Editing a minibinder against an Acinetobacter IraD/Gp25-like protein

The target was an IraD/Gp25-like domain-containing protein from Acinetobacter: MMSCSTGQLLQDEIDSIQQSLTDILSTPLNLRIMRRNYGSRLADLIDQPVNDALIVQLYSAIYTPILRWENRISIEKIAVSNISSGGLMIDLEAVHLLSGQSLNLNIPLKMGAIA

The starting design was a helical minibinder of 79 residues: SDYFKALGLDEEEQKSFTEAAEKAIEELKKAKKKSKSSSEFLEKAFEVAQKIGKKLGLSSKNTQILIALILDRLNEIFD

The two are predicted to dock like this:
């Protein structure tokens, strides 16, 4: 069965969600642009020394933009790793709300090189 | 507070969620003393928020808003 199936259509939606999350989280907040609340402050946070307070700030900085801008999922768990000024790895456990299916999403974020 | 406007909450909803978040923060102050890592603490924060949301009969969406409120305020526990 090489044709599209319900599983392929869900995978296409999961791929779309992955791209949306990557875009939301990698886009810097800018109050002077048409969508001034769109994006996240992750790039600014990962330039700071890594400690427990930063980890807590990262969770909030990930959760709120996703809740605001990606409504097809509900986040159950966030894990972050490989934190540096060049980026981080984000692992999400989520539920796809229409299907009820559990998702495990890996979102490698690369921030721009610093001069 | 600024994310309340982005999520479309009215003043009554904001007050109710602020009160629920304050209750969660008090419970999480106790949990921080027992937690061995930030990851363990944050897992507990998600659990506390979901427990409060279920007890209050919140929708899934409103429980997610409560989680966002709690996560935004966790710095109060670390300082």
């Amino acid at each position: 069965m090489m044709s599209c199936s319900t599983g392929q259509l869900l995978q296409d939606e999961i791929d779309s969600i992955q791209q949306s999350l990557t875009d939301i989280l990698s886009t810097p907040l800018n109050l002077r642009i048409m969508r001034r609340n769109y994006g996240s402050r992750l790039a600014d946070l990962i330039d700071q020394p890594v400690n427990d307070a930063l980890i807590v700030q990262l969770y909030s900085a990930i959760y709120t933009p996703i809740l605001r801008w990606e409504n097809r999922i509900s986040i159950e768990k966030i894990a972050v790793s490989n934190i540096s000024s060049g980026g981080l790895m984000i692992d999400l456990e989520a539920v796809h709300l229409l299907s009820g299916q559990s998702l495990n999403l890996n979102i490698p974020l690369k921030m721009g090189a610093i001069a | 507070s600024d994310y309340f406007k982005a999520l479309g909450l009215d003043e009554e909803e904001q007050k109710s969620f602020t009160e629920a978040a304050e209750k969660a923060i008090e419970e999480l102050k106790k949990a921080k003393k027992k937690s061995k890592s930030s990851s363990e603490f944050l897992e507990k924060a998600f659990e506390v928020a979901q427990k409060i949301g279920k007890k209050l009969g919140l929708s899934s969406k409103n429980t997610q808003i409560l989680i966002a409120l709690i996560l935004d305020r966790l710095n109060e526990i670390f300082d």

The binder's third and fourth helices lay across a target helix and the neighbouring strand. Binder Phe46, Ile67, Ala68 and Leu71 gathered around target Tyr63, while binder Gln64 hydrogen-bonded to target Ser74 and binder Glu43 formed a salt bridge with target Lys77. The binder's first helix covered target Thr64, Leu67 and Arg68.

All structures and changes in binding were computed, and none was checked by experiment. Each design was built on and compared with the best so far, called the reference, which was initially the starting design.

1. According to the model, F46Y+N75T likely diminished binding greatly. In helix 3, binder Tyr46 kept target Tyr63 and Ile78 but exchanged Glu76 for Tyr59 and Lys77. In helix 4, binder Thr75 reached target Val56 as binder Leu74 lost it. These exchanges did not readily explain so large a drop.

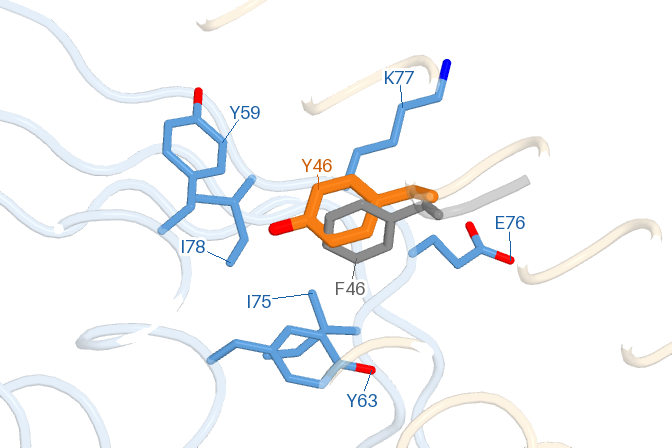
F46Y, with the old side chain gray, the new one orange, and target residues including Tyr59, Tyr63 and Ile78 blue. The close-ups each come from a single predicted structure, whose polar contacts are dashed; the description keeps to bonds found in a majority of the models.

2. Against the reference, D2Y+Q64L+L71T was predicted to be far worse. Binder Asp2 had no steady contact, but Gln64 and Leu71 in helix 4 had engaged target Ser60, Tyr63, Leu67 and Ser74. The design could not be placed reliably, so blaming the lost amide or the smaller side chain at 71 remained conjecture.

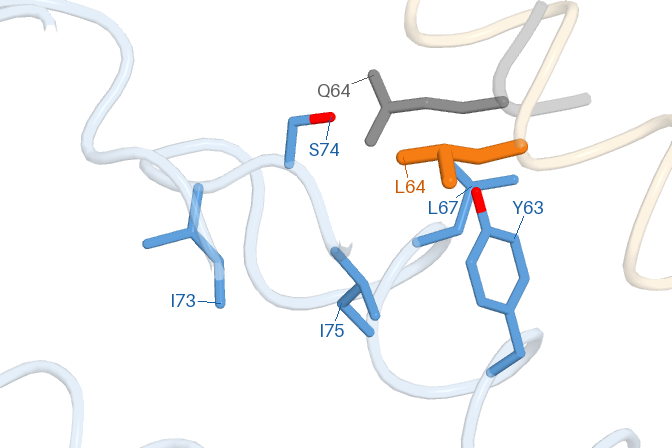
Q64L, laid onto the earlier design's pose, beside target Tyr63, Leu67 and Ser74.

3. Swapping in F46Y+I67T+L71F gave a weaker predicted binder. Binder Tyr46 only grazed the target residues that phenylalanine had packed against. Binder Thr67 and Phe71 still met target Tyr63, but binder Gln64 lost its backbone hydrogen bond there. Two enlarged side chains may have fitted poorly around the same ring.

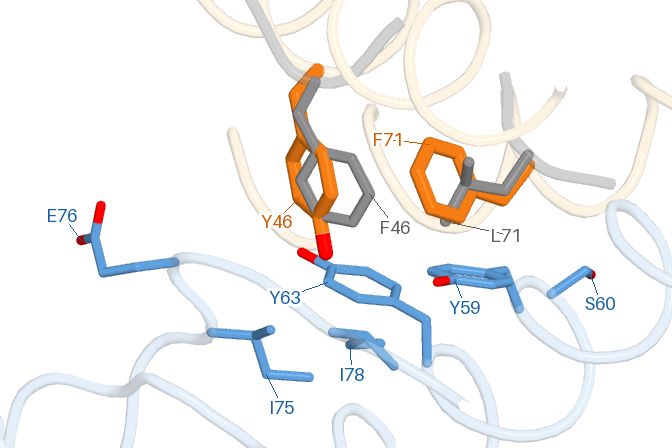
F46Y+L71F around target Tyr59, Ser60 and Tyr63.

4. The computed effect of F46Y+L71F was strongly unfavorable. Binder Tyr46 gained a hydrogen bond to the backbone of target Ile78, and binder Phe71 reached target Tyr59. However, binder Gln64 traded its bonds to target Tyr63 and Ser74 for one to Ile75, and binder Leu7 left target Leu67. Losses elsewhere may have outweighed the local gains.

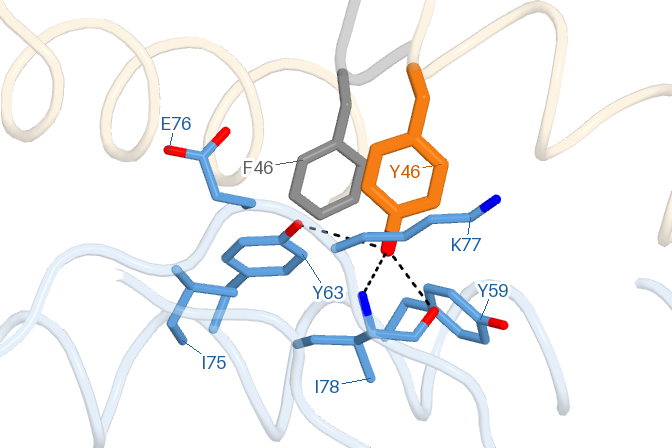
F46Y beside target Tyr59, Tyr63, Lys77 and Ile78.

5. Predicted binding with N75T+F78L worsened sharply. At the end of helix 4, binder Phe78 had covered target Asp52 and Val56, whereas leucine reached only Val56. Binder Thr75 picked up that valine as binder Leu74 lost it. The missing aromatic surface was a plausible cause, though the edits were not separated.

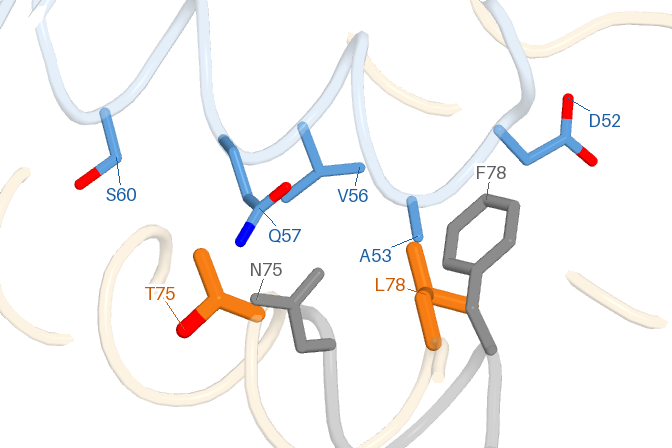
N75T+F78L near target Asp52, Val56 and Gln57.

6. For the Y3Q+L42M+Q64W design, modelled binding strength shrank greatly. Binder Tyr3 had rested on target Thr64, and binder Leu42 on target Val56 and Tyr59. No dependable placement emerged to show new contacts. A bulky tryptophan may have been ill suited to the spot where binder Gln64 had bonded to target Ser74.

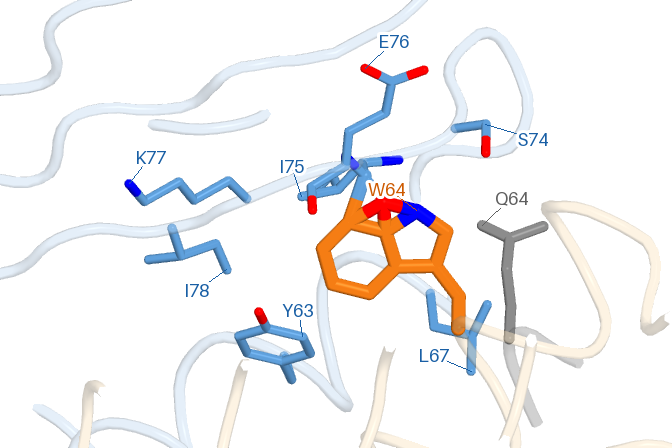
Q64W with target Tyr63, Leu67, Ser74 and Ile75.

7. The model indicated that K5A+L71F likely weakened binding severely. Binder position 5 made no steady contact before or after, which cast suspicion on Phe71. Its ring added target Tyr59 to Ser60 and Tyr63, but binder Glu43 and Gln64 lost packing on target Lys77 and Leu67, respectively. The rigid ring perhaps disturbed the wider fit.

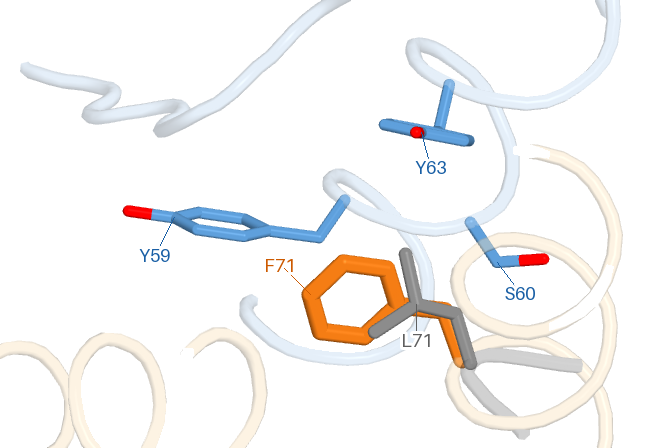
L71F against target Tyr59, Ser60 and Tyr63.

8. Compared with the reference, K61R+L71I was computed to be worse. Binder Arg61 reached target Leu67, where lysine had made no steady contact, but binder Ile71 kept only target Ser60 and lost Tyr63. Isoleucine branches closer to the backbone than leucine, so shape may have mattered even at equal size.

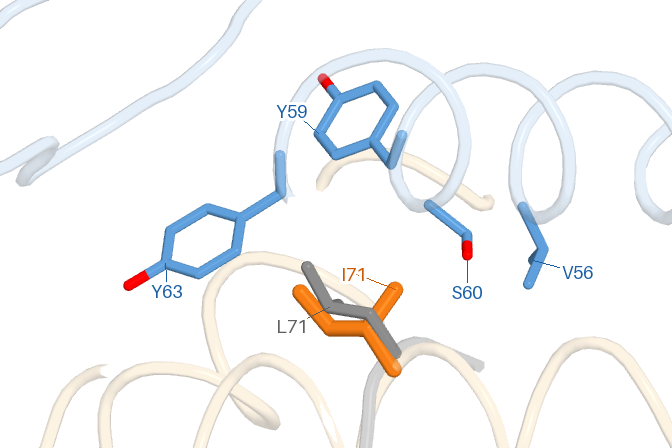
L71I near target Val56, Tyr59, Ser60 and Tyr63.

9. With S38V+K61R+N75T swapped in, the binder was predicted to be stronger. In helix 3, binder Val38 kept serine's contacts with target Asp52 and Ile55, offering the isoleucine a more hydrophobic partner. Binder Arg61 packed against target Leu67 and hydrogen-bonded to its backbone, while binder Thr75 added target Val56. Both K61R and N75T had appeared in losing designs, but that did not isolate valine as the cause. All three edits entered the new reference.

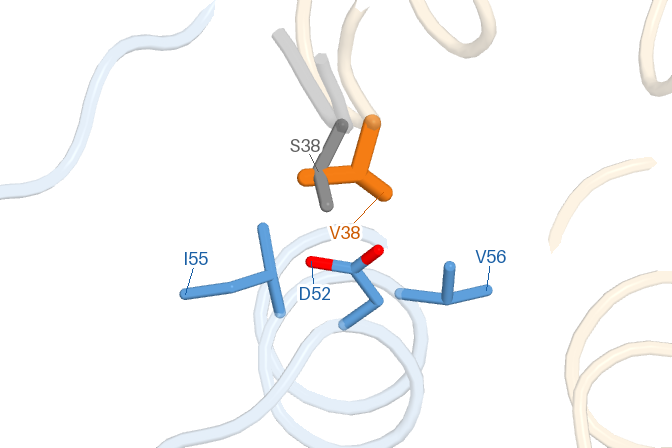
S38V beside target Asp52, Ile55 and Val56.

10. The predicted effect of Y3I+L71R was highly unfavorable. Binder position 3 moved from target Thr64 and Arg68 to Leu67. Binder Arg71 still lay against target Ser60 and Tyr63, but binder Phe46 lost that tyrosine. Placing a charge in this largely nonpolar cluster was probably costly.

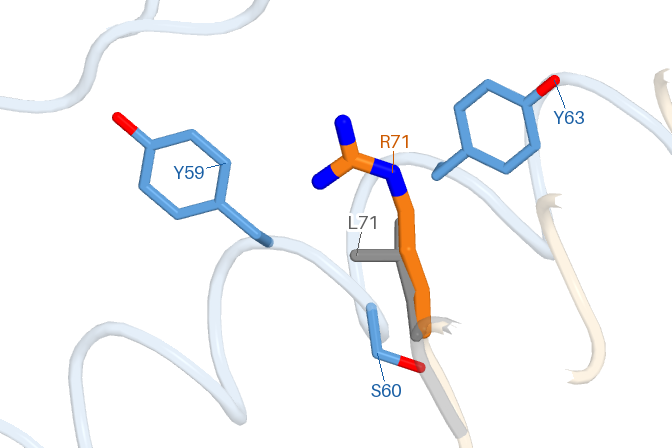
L71R with target Tyr59, Ser60 and Tyr63.

11. Modelled binding with A6L+I67T improved. In helix 1, binder Ala6 had no steady contact in the reference, whereas leucine reached target Asn37 and Arg68 and made a backbone hydrogen bond with the latter. Binder Thr67 stayed on target Tyr63, and binder Phe46 gained target Tyr59 and Ile78. Leucine's longer reach plausibly helped, though it was not tested alone. Both edits were carried forward.

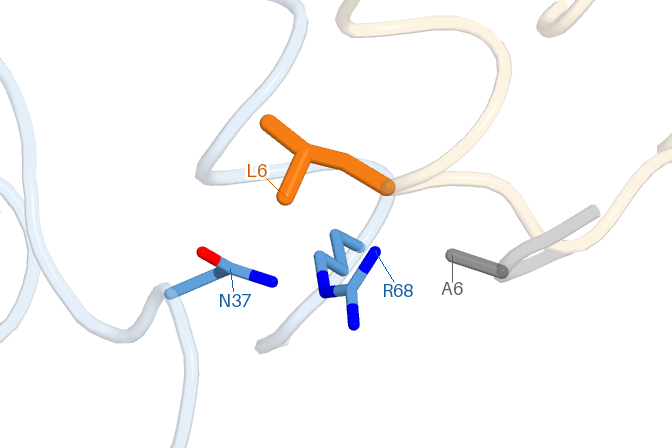
A6L beside target Asn37 and Arg68, with the old binder laid onto the new pose.

12. For L6P+L71M, the expected strength of binding fell. Binder Pro6 merely brushed target Arg68, giving up leucine's packing and hydrogen bond, and binder Met71 kept target Ser60 but lost Tyr59 and Tyr63. Proline's tendency to disrupt helices and methionine's flexibility could each have contributed.

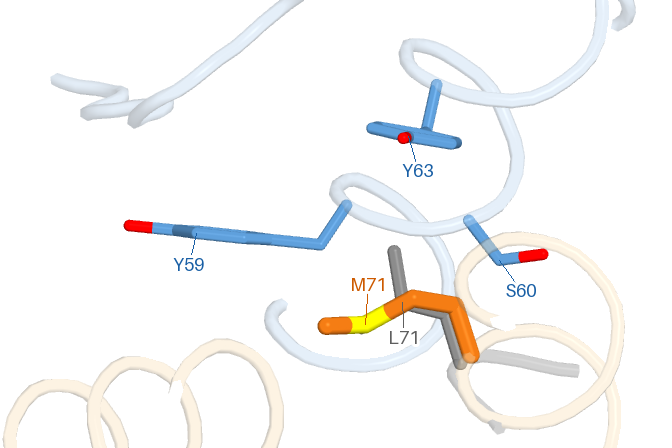
L71M near target Tyr59, Ser60 and Tyr63.

13. By the model's account, L42A+D72I likely diminished binding. Binder Leu42 had spanned target Ile55, Val56 and Tyr59, while alanine reached only Tyr59. Binder position 72 skimmed target Ser60 both before and after, so thinner hydrophobic packing from helix 3 seemed the likelier explanation.

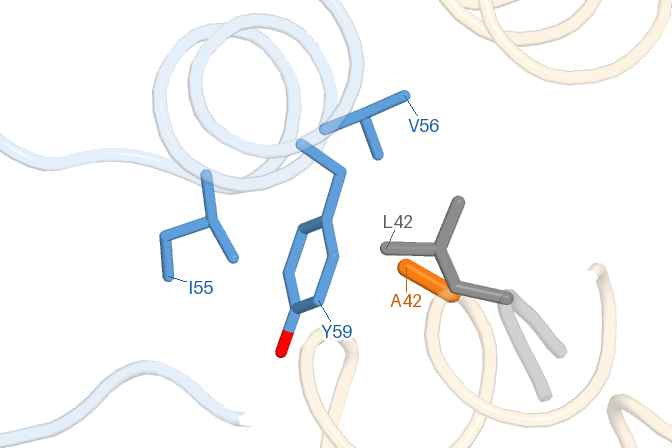
L42A facing target Ile55, Val56 and Tyr59.

14. Set against the reference, Q64Y+L71I was predicted to be much worse. Binder Tyr64 added packing on target Tyr63 and Ile75, and binder Ile71 retained leucine's partners. Yet binder Leu6, Phe46 and Arg61 lost packing on target Arg68, Glu76 and Leu67, respectively. The larger ring may have been accommodated at their expense.

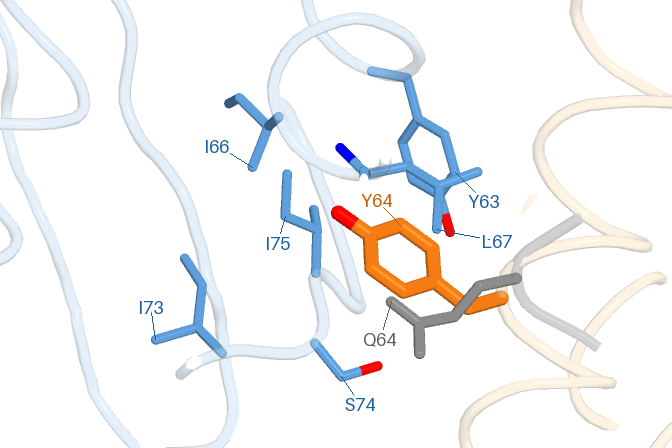
Q64Y among target Tyr63, Leu67, Ser74 and Ile75.

15. Introducing L7F+F46Y produced a stronger predicted binder. Binder Phe7 covered target Arg68 as well as Leu67. Binder Tyr46 hydrogen-bonded to the backbone of target Ile78, binder Ser60 to target Ser74, and binder Gln64 to target Ser74 and the Ile75 backbone. These polar groups appeared to suit the target strand. However, Tyr46 had made the same bond in design 4, so any benefit apparently depended on the surrounding residues. Both edits joined the reference.

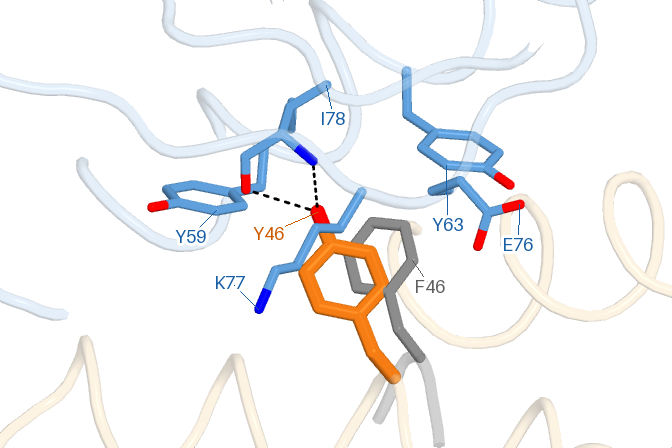
F46Y alongside target Tyr59, Tyr63, Lys77 and Ile78.

16. The modelled effect of L42A+L74D was very unfavorable. Binder Ala42 still touched target Tyr59, although binder Tyr46 no longer did. In helix 4, binder Leu74 had packed against target Val56, which aspartate scarcely reached. A carboxylate is a poor partner for valine and may have compounded the loss of bulk at 42.

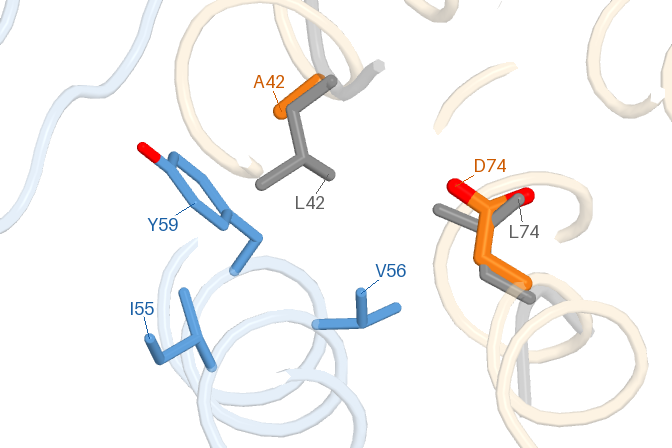
L42A+L74D near target Ile55, Val56 and Tyr59.

17. Predicted binding with K30R+L42I+I70V held about level. Binder positions 30 and 70 made no steady target contact in either form, and binder Ile42 met target Tyr59 as leucine had. A similarly sized hydrophobic side chain seemed acceptable there, but the edits were not kept.

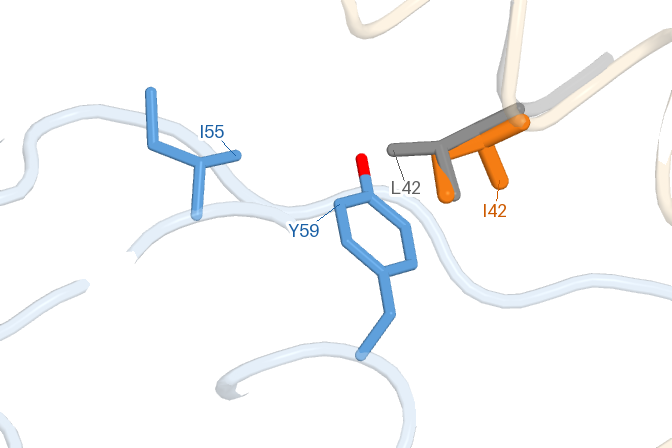
L42I beside target Ile55 and Tyr59.

The best design overall was design 15, which carried A6L+L7F+S38V+F46Y+K61R+I67T+N75T and had a confidently modelled interface. It was predicted to bind far better than the start, and its sequence was: SDYFKLFGLDEEEQKSFTEAAEKAIEELKKAKKKSKSVSEFLEKAYEVAQKIGKKLGLSSRNTQILTALILDRLTEIFD

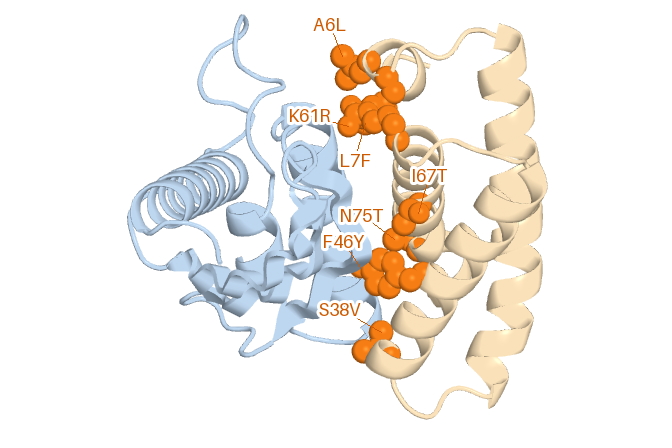
The final complex, with the target pale blue, the binder pale orange, and side chains that differ from the start as orange spheres.

The predictions favored a binder that enclosed target Tyr63 and offered hydrogen bonds to the adjacent strand. Binder Leu71 and Gln64 appeared central to those roles: every design replacing either fared worse, although none changed one alone. Binder Thr67 and Ala68 completed the packing, while binder Ser60, Glu43 and, in a suitable background, Tyr46 supplied polar partners for the strand.

On one flank, the favored combinations set large hydrophobic side chains at binder positions 6 and 7, and arginine at 61, against the patch formed by target Leu67 and Arg68. On the other, binder Val38, leucine or isoleucine at 42, Leu74, Thr75 and Phe78 covered the target helix from Asp52 to Tyr59. For the binder, the predictions argued against hydrophobic or aromatic replacements at 64, a change of shape or charge at 71, proline at 6, aspartate at 74, and smaller side chains at 42 or 78.